User: An arginine juts from a loop of guanyl-specific ribonuclease Sa3, and I have an antibody Fv design that sits over it. How do they meet?

Target: MSSTPISSRATISATARSSDGLPTIREDQLPSEAQHTLNLIDAGGPFPFRRDGIVYHNNSGALPHHEDGWYHEYTVVTPGVSGRGPRRVVCGSDAACFWTADHYSTFRRIVR

Starting design: VH: QITLKESGPTLVKPTQTLTLTCTVSGFSLTSSWVHWIRQPPGKALEWLGVIASRGITAYNAAFMSRLTITKDNSKNQVVLTMNNMDPVDTATYYCARSEINDYDFDYWGQGTLVTVSS VL: DIQMTQSPSSLSASVGDRVTITCKASQDIGNELAWYQQKPGKAPKLLIYDASKRATGVPDRFSGSGYGTDFTFTISSLQPEDIATYFCQQIYTLPLTFGQGTKLEIK

The predicted pose of the binder on its target:
Amino acid sequence: MSSTPISSRATISATARSSDGLPTIREDQLPSEAQHTLNLIDAGGPFPFRRDGIVYHNNSGALPHHEDGWYHEYTVVTPGVSGRGPRRVVCGSDAACFWTADHYSTFRRIVR
Amino acid sequence: QITLKESGPTLVKPTQTLTLTCTVSGFSLTSSWVHWIRQPPGKALEWLGVIASRGITAYNAAFMSRLTITKDNSKNQVVLTMNNMDPVDTATYYCARSEINDYDFDYWGQGTLVTVSS
Amino acid sequence: DIQMTQSPSSLSASVGDRVTITCKASQDIGNELAWYQQKPGKAPKLLIYDASKRATGVPDRFSGSGYGTDFTFTISSLQPEDIATYFCQQIYTLPLTFGQGTKLEIK
Repeated sequence: MSSTPISSRATISATARSSDGLPTIREDQLPSEAQHTLNLIDAGGPFPFRRDGIVYHNNSGALPHHEDGWYHEYTVVTPGVSGRGPRRVVCGSDAACFWTADHYSTFRRIVR
Repeated sequence: QITLKESGPTLVKPTQTLTLTCTVSGFSLTSSWVHWIRQPPGKALEWLGVIASRGITAYNAAFMSRLTITKDNSKNQVVLTMNNMDPVDTATYYCARSEINDYDFDYWGQGTLVTVSS
Repeated sequence: DIQMTQSPSSLSASVGDRVTITCKASQDIGNELAWYQQKPGKAPKLLIYDASKRATGVPDRFSGSGYGTDFTFTISSLQPEDIATYFCQQIYTLPLTFGQGTKLEIK
């Protein structure tokens, strides 16, 4: 990783933005639990929680606007927490995925 | 018209490998998930694991070292393999269907009693 | 793992009686609970999902309620064909876990 000219953008992943105006994060910079969730999404489950894969409605407009049913949300297991916790991956019908550590308050677009 | 039926040996000796086949009808294994559940005599049901429509499995950690679930979509069969059987594994074994991404079981097989003894 | 504690373990009632069975989860599972009926010698049958929703074809005398950790299953007017074992299941997280069952008999 990082053999591209990423070094010229030292905190680039923290300040870099996609065309939708959201900051980005590379998949390999995610917590290992989030990387595991992405693998489960690619496989189509089985997921640790029944509510993994239900619709995320994007009522706050934090993600790019699409028709209802476009986004689906998935738990990222938080070590030491017995429930779903605050961490999620949200993916759209176009396969774009977004990371949140704060229960949908802020997102980063995942670069895979 | 949706059915599941468990088949295989009813008596197994300690240390032997159990193989049970769940034969399904009325639905496709490519559009549903199939679970294995067992019930020891006089005890609660125990979930063993699931094979998803795309073939990926999840197992109960208590059993995962001895447990394999596979399927053949064209034969409508889901196969449970459990190694190193012990008398405590005596139970009625069920297969059951869930919808994709769901964990309630809308259809069950009638179950097969497997006795593990010398 | 989420432990499901069901009570009573057995119950005897008369035709027409209201029957109540309870199920307690060891942690908050929201509404993610199912109830099953298993008649002697038969496959289990899903009656209730999401704590309170009847599965297709299930008579309206069967109902469920609860949220969080405490759940109730009710038969409003017991019929002779309701002789069965009834059990709950949390559907919230893997591994899936079950109550030990309540054997219901008619007096």

Reply: That is target Arg50. I call the binder's heavy and light chains HC and LC, numbering each sequentially. HC Asp102, LC Glu32 and LC Asp50 form salt bridges with this arginine, while HC Tyr103 and LC Ile91 lie against it. Nearby, target Pro46 nestles among HC Trp33, Val50, Ala52, Ile56 and Ala58, and CDR-L3 runs along target Pro48 and Phe49. All structures and binding outcomes here come from computed models of the complex, not from measurements.

User: The first trial is LC Ile91Asp, replacing the CDR-L3 isoleucine that rests against target Arg50. Would it make the binder better?

Reply: Probably not; predicted binding is worse, so the starting design remains the baseline. The aspartate keeps contact with target Arg50 and even adds a salt bridge. Burying another charge beside the existing acids may cost more than that bridge repays.

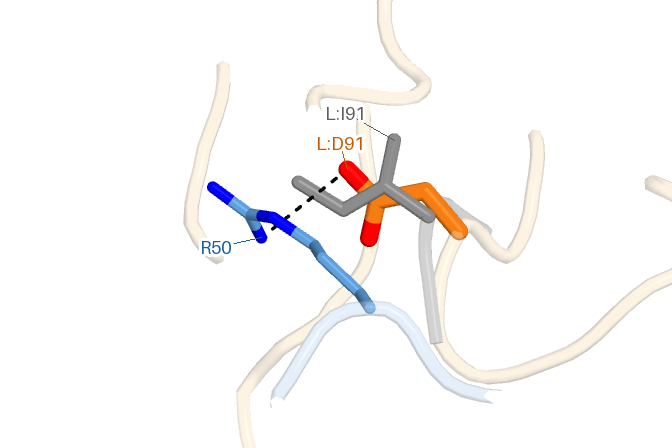
LC Ile91Asp beside target Arg50, with the old side chain gray, the new one orange and the target blue. Dashes in these pictures mark polar contacts in a single prediction; the discussion ignores those that don't recur across predictions.

User: HC Ala52 in CDR-H2 touches target Pro46, and LC Glu32 in CDR-L1 packs and pairs with target Arg50 and Arg51. Would you expect HC Ala52Leu/LC Glu32Trp to destabilise the complex?

Reply: Yes, it is likely destabilised severely. The variant cannot be placed reliably, so its contacts are unknown. Leucine may crowd the proline and tryptophan removes a charge partner for the arginines, but their effects cannot be separated.

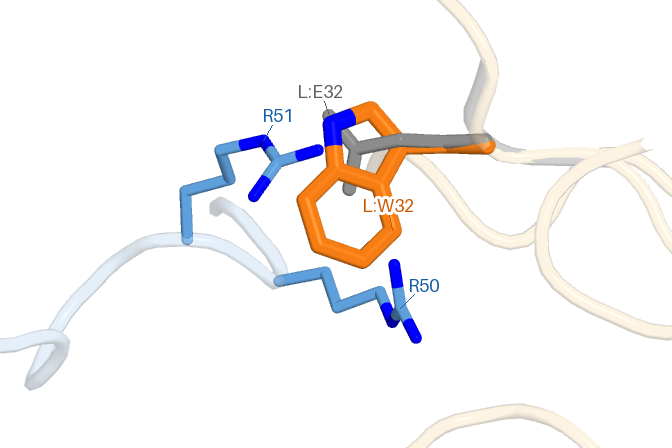
LC Glu32Trp overlaid on the earlier design's pose, with target Arg50 and Arg51.

User: Take that same glutamate, with its salt bridges to target Arg50 and Arg51. How does LC Glu32Asp look for binding?

Reply: Unremarkable, with predicted binding about the same, so the baseline keeps glutamate. The shorter aspartate loses the packing but still bridges to both arginines. That suggests charge matters more here than reach.

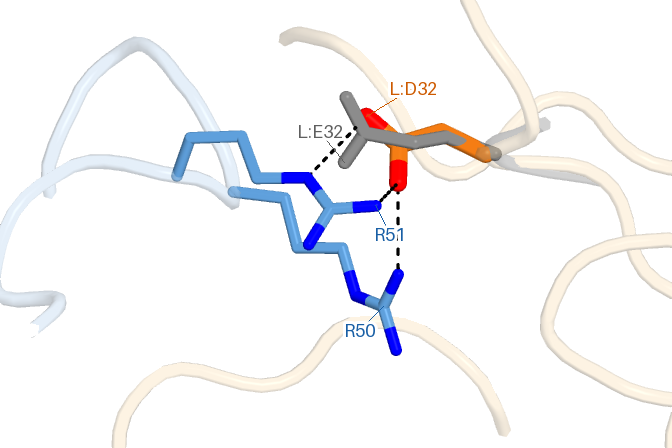
LC Glu32Asp with target Arg50 and Arg51.

User: HC Asp102 in CDR-H3 pairs with target Arg50. LC Thr93 in CDR-L3 hydrogen-bonds to the backbone of target Pro48 and leans on target Phe49. Would HC Asp102Glu/LC Thr93Val outcompete the baseline?

Reply: Yes, it is predicted to, and it becomes the new baseline. HC Glu102 keeps the salt bridge. LC Val93 gives up the hydrogen bond but stays against target Phe49, and LC Leu94 now packs against target Pro48. A snugger nonpolar fit or the acid's longer reach could be responsible; this trial cannot say which.

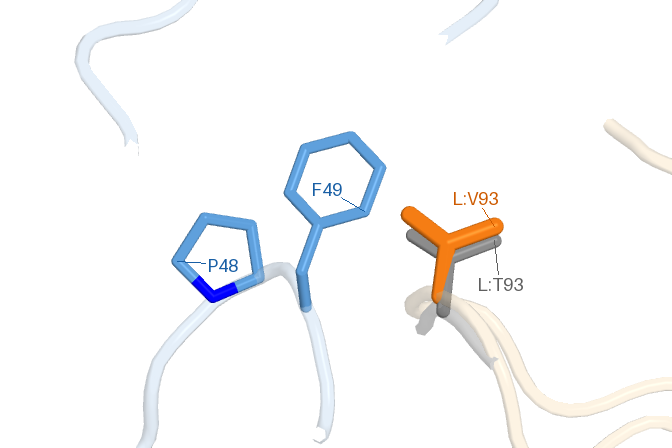
LC Thr93Val with target Pro48 and Phe49.

User: In this baseline, HC Arg54 in CDR-H2 hydrogen-bonds to the backbone of target Asp42 and Ala43 and lies against the alanine. HC Arg54Asn: keep or toss, binding-wise?

Reply: Either. Modelled binding is essentially unaffected, and the arginine stays. Asparagine retains just the backbone hydrogen bond to target Ala43, so this helical edge of the site seems not to need a long, positive side chain.

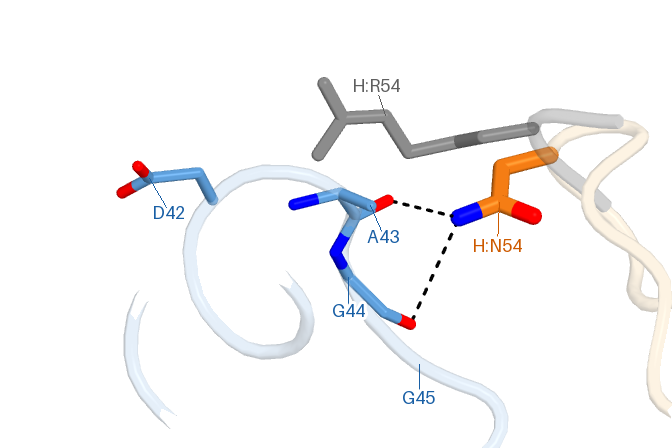
HC Arg54Asn with target Asp42, Ala43, Gly44 and Gly45.

User: LC Gln27 in CDR-L1 grazes target Ser82 and Gly83. LC Tyr92 in CDR-L3 rests on target Phe49 and shares a backbone hydrogen bond with target Arg50. Assess whether LC Gln27Lys/LC Tyr92Arg damages binding.

Reply: It does; predicted binding suffers greatly. The lysine gains packing and a hydrogen bond with target Ser82. The new arginine keeps the backbone bond but loses target Phe49. That loss may matter, as may adding positive charge near a site already rich in arginine.

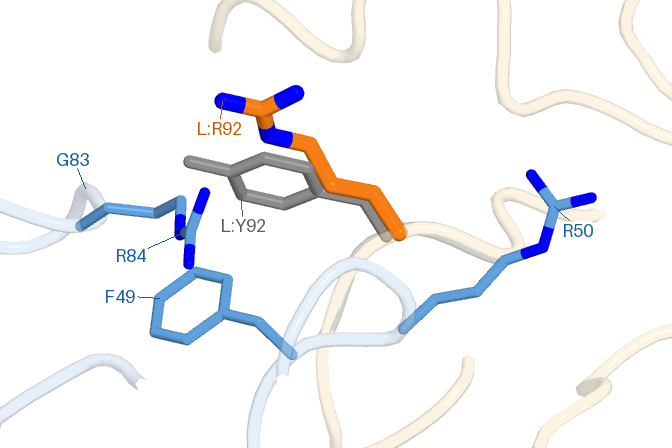
LC Tyr92Arg with target Phe49, Arg50, Gly83 and Arg84.

User: LC Tyr92 and LC Val93 both sit against target Phe49. Would LC Tyr92Met/LC Val93Phe make the binder better?

Reply: Probably not; it looks far worse in the prediction. No dependable arrangement emerges, so contacts cannot explain the result. Both replacements are hydrophobic, which hints that this stretch needs a particular shape as well as a nonpolar surface.

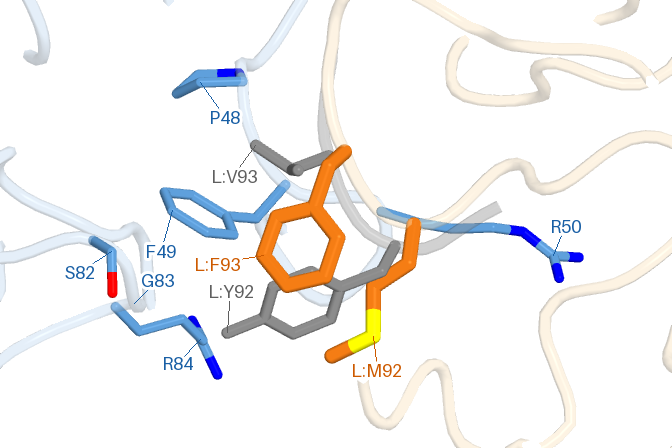
LC Tyr92Met/LC Val93Phe with target Pro48, Phe49, Arg50, Ser82, Gly83 and Arg84.

User: HC Tyr103 in CDR-H3 hydrogen-bonds to the backbone of target Phe47 and flanks target Arg50, while LC Val93 touches target Phe49. Would you expect HC Tyr103Leu/LC Val93Thr to destabilise the complex?

Reply: Yes, a large loss of stability is predicted. Leucine still touches target Arg50 but has no hydroxyl to bond with target Phe47. Threonine keeps target Phe49 and recovers its bond to the target Pro48 backbone. Since the starting design accommodates that threonine, losing the tyrosine is the likelier cause, though it is not tested alone.

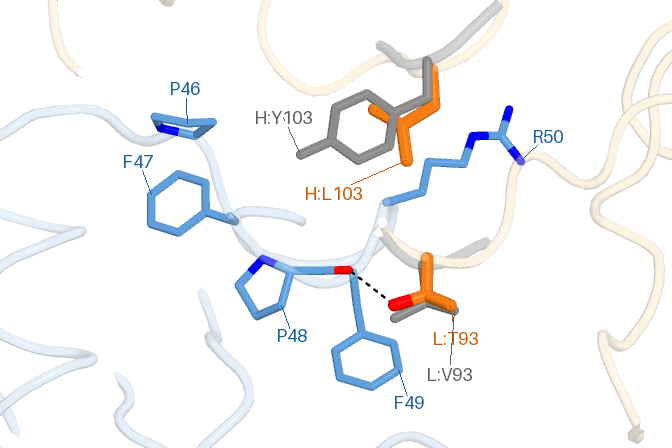
HC Tyr103Leu/LC Val93Thr with target Pro46 through Arg50.

User: HC Arg54 holds the backbone of target Asp42 and Ala43, and LC Tyr92 meets target Phe49 and Arg50. How does HC Arg54Ile/LC Tyr92Gln look for binding?

Reply: Poor; computed binding deteriorates. Isoleucine trades the hydrogen bonds for contact with target Gly44. Glutamine preserves the backbone bond to target Arg50 but no longer covers target Phe49. Either loss could account for the decline.

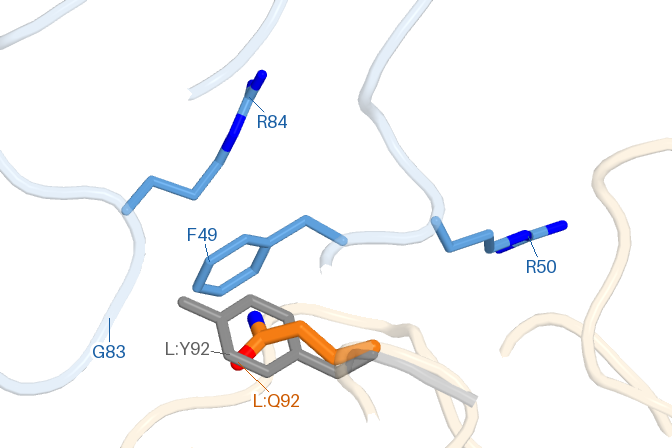
LC Tyr92Gln with target Phe49, Arg50, Gly83 and Arg84.

User: Back to LC Ile91, which lies against target Arg50. Would the LC Ile91Tyr variant outcompete the baseline?

Reply: No, it is expected to lose by a wide margin. Tyrosine still contacts target Arg50, and LC Glu32 gains packing there too, so the contacts alone don't explain it. Perhaps the ring is too bulky for the space around the arginine.

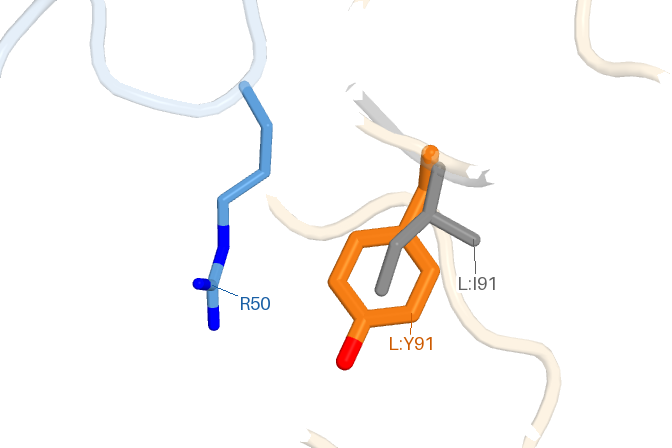
LC Ile91Tyr with target Arg50.

User: HC Ile56 in CDR-H2 presses against target Ala43 and Pro46. HC Ile56Asn: keep or toss?

Reply: Keep; predicted binding improves, and this change joins the baseline. Asparagine only brushes target Ala43, Gly45 and Pro46, so no new contact accounts for the gain. A polar side chain may simply suit a partly exposed rim lined with target backbone.

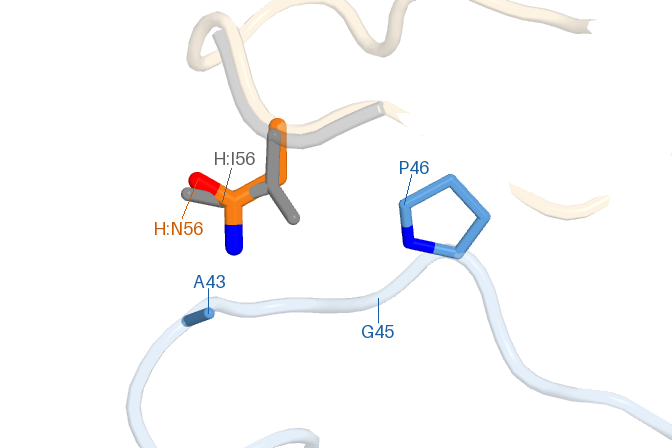
HC Ile56Asn with target Ala43, Gly45 and Pro46.

User: LC Glu32 now pairs with target Arg50 and lies against target Arg51. LC Asp50 in CDR-L2 also pairs with target Arg50. Assess whether LC Glu32Gln/LC Asp50Glu damages binding.

Reply: It does; binding suffers in the model. LC Glu50 keeps its salt bridge and adds packing against target Arg50. LC Gln32 touches and hydrogen-bonds to that arginine, but loses the salt bridge and the contact with target Arg51. A need for negative charge at LC position 32 would fit the tolerated aspartate, although the longer acid at LC position 50 may contribute.

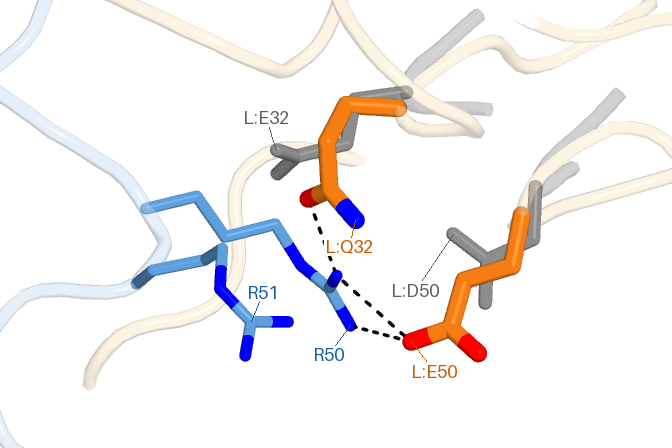
LC Glu32Gln/LC Asp50Glu with target Arg50 and Arg51.

User: HC Trp33 in CDR-H1 rests on target Pro46, as LC Tyr92 does on target Phe49. Would HC Trp33Phe/LC Tyr92Phe make the binder better?

Reply: Probably not; modelled binding looks worse. HC Phe33 still meets target Pro46. LC Phe92 keeps target Phe49 and the backbone bond to target Arg50, and adds contact with target Gly83. With no contact plainly lost, the cause is uncertain: it could be a smaller ring over the proline or the missing tyrosine hydroxyl.

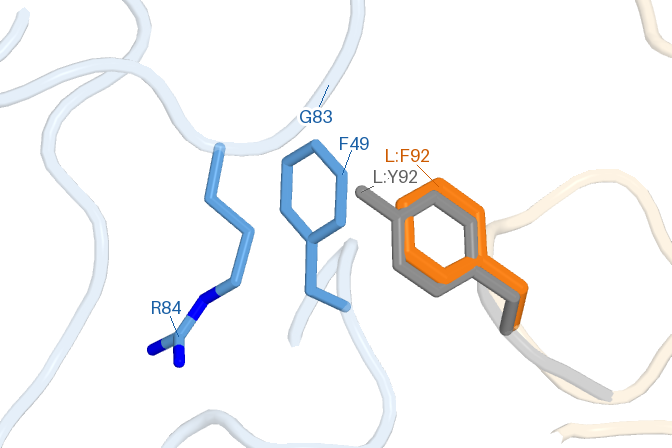
LC Tyr92Phe with target Phe49, Gly83 and Arg84.

User: HC Ala58 in CDR-H2 borders target Pro46, and LC Val93 borders target Phe49. Would you expect HC Ala58Tyr/LC Val93Trp to destabilise the complex?

Reply: Yes, the complex is likely much less stable. The prediction gives no trustworthy placement from which to read contacts. Both changes put large rings where compact side chains already reach the target, so crowding at either position is plausible.

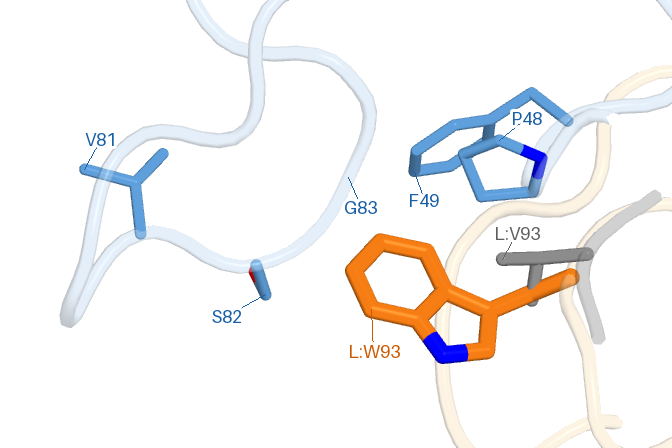
LC Val93Trp overlaid on the earlier design's pose, with target Pro48, Phe49, Val81, Ser82 and Gly83.

User: HC Asn101 in CDR-H3 makes only glancing contact with target Gly44, Phe47 and Arg50. How does HC Asn101Asp look for binding?

Reply: Poor; binding is predicted to weaken. The aspartate merely skims target Arg50, without a salt bridge. Elsewhere, HC Asn56 gains a hydrogen bond to the target Ala43 backbone, while HC Arg54 loses its bond to target Asp42. The added charge may have to shed water without finding a partner.

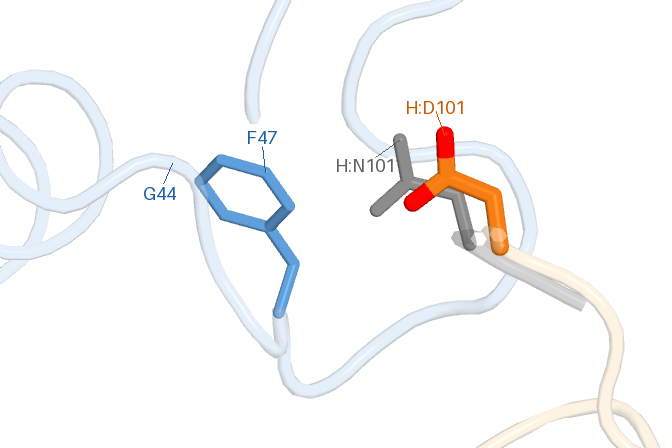
HC Asn101Asp with target Gly44 and Phe47.

User: Which design comes out best overall?

Reply: The one carrying HC Ile56Asn/HC Asp102Glu/LC Thr93Val. It is predicted to bind far better than the start, and its interface is modelled with confidence.

Final design: VH: QITLKESGPTLVKPTQTLTLTCTVSGFSLTSSWVHWIRQPPGKALEWLGVIASRGNTAYNAAFMSRLTITKDNSKNQVVLTMNNMDPVDTATYYCARSEINEYDFDYWGQGTLVTVSS VL: DIQMTQSPSSLSASVGDRVTITCKASQDIGNELAWYQQKPGKAPKLLIYDASKRATGVPDRFSGSGYGTDFTFTISSLQPEDIATYFCQQIYVLPLTFGQGTKLEIK

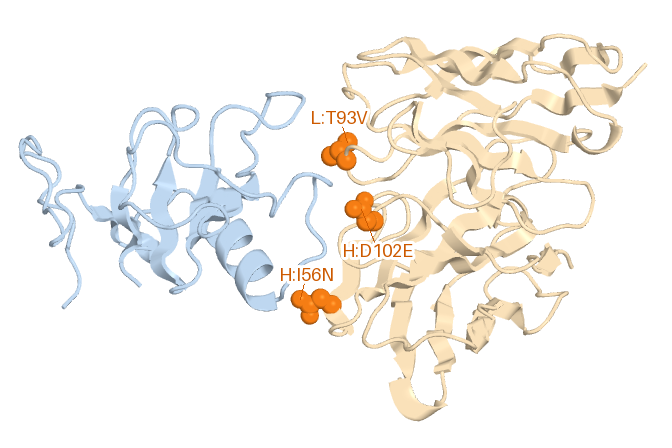
The whole final complex, with the target pale blue, the binder pale orange and the side chains that differ from the start as orange spheres.

User: What does this target want from a binder?

Reply: The predictions favor acids around target Arg50, at HC position 102 and LC positions 32 and 50. The best design has glutamate at the first and aspartate at the last, while either acid serves at LC position 32. Beside them, the predictions favor LC Ile91 for nonpolar packing and HC Tyr103, which also reaches the target Phe47 backbone.

Target Pro46 appears best held by HC Trp33 with compact HC Val50, Ala52 and Ala58. Along target Pro48 and Phe49, the favored residues are LC Tyr92, Val93 and Leu94, combining packing with backbone hydrogen bonds. At the rim, asparagine is preferred to isoleucine at HC position 56, and HC position 54 accepts arginine or asparagine, both of which bond to target backbone.

The predictions argue against extra acids at LC position 91 or HC position 101, and against tyrosine at LC position 91. Less certainly, because these changes come in pairs, they discourage enlarging the alanines around the proline, putting large rings at LC position 93, neutralising LC Glu32, or replacing HC Trp33, HC Tyr103 or LC Tyr92.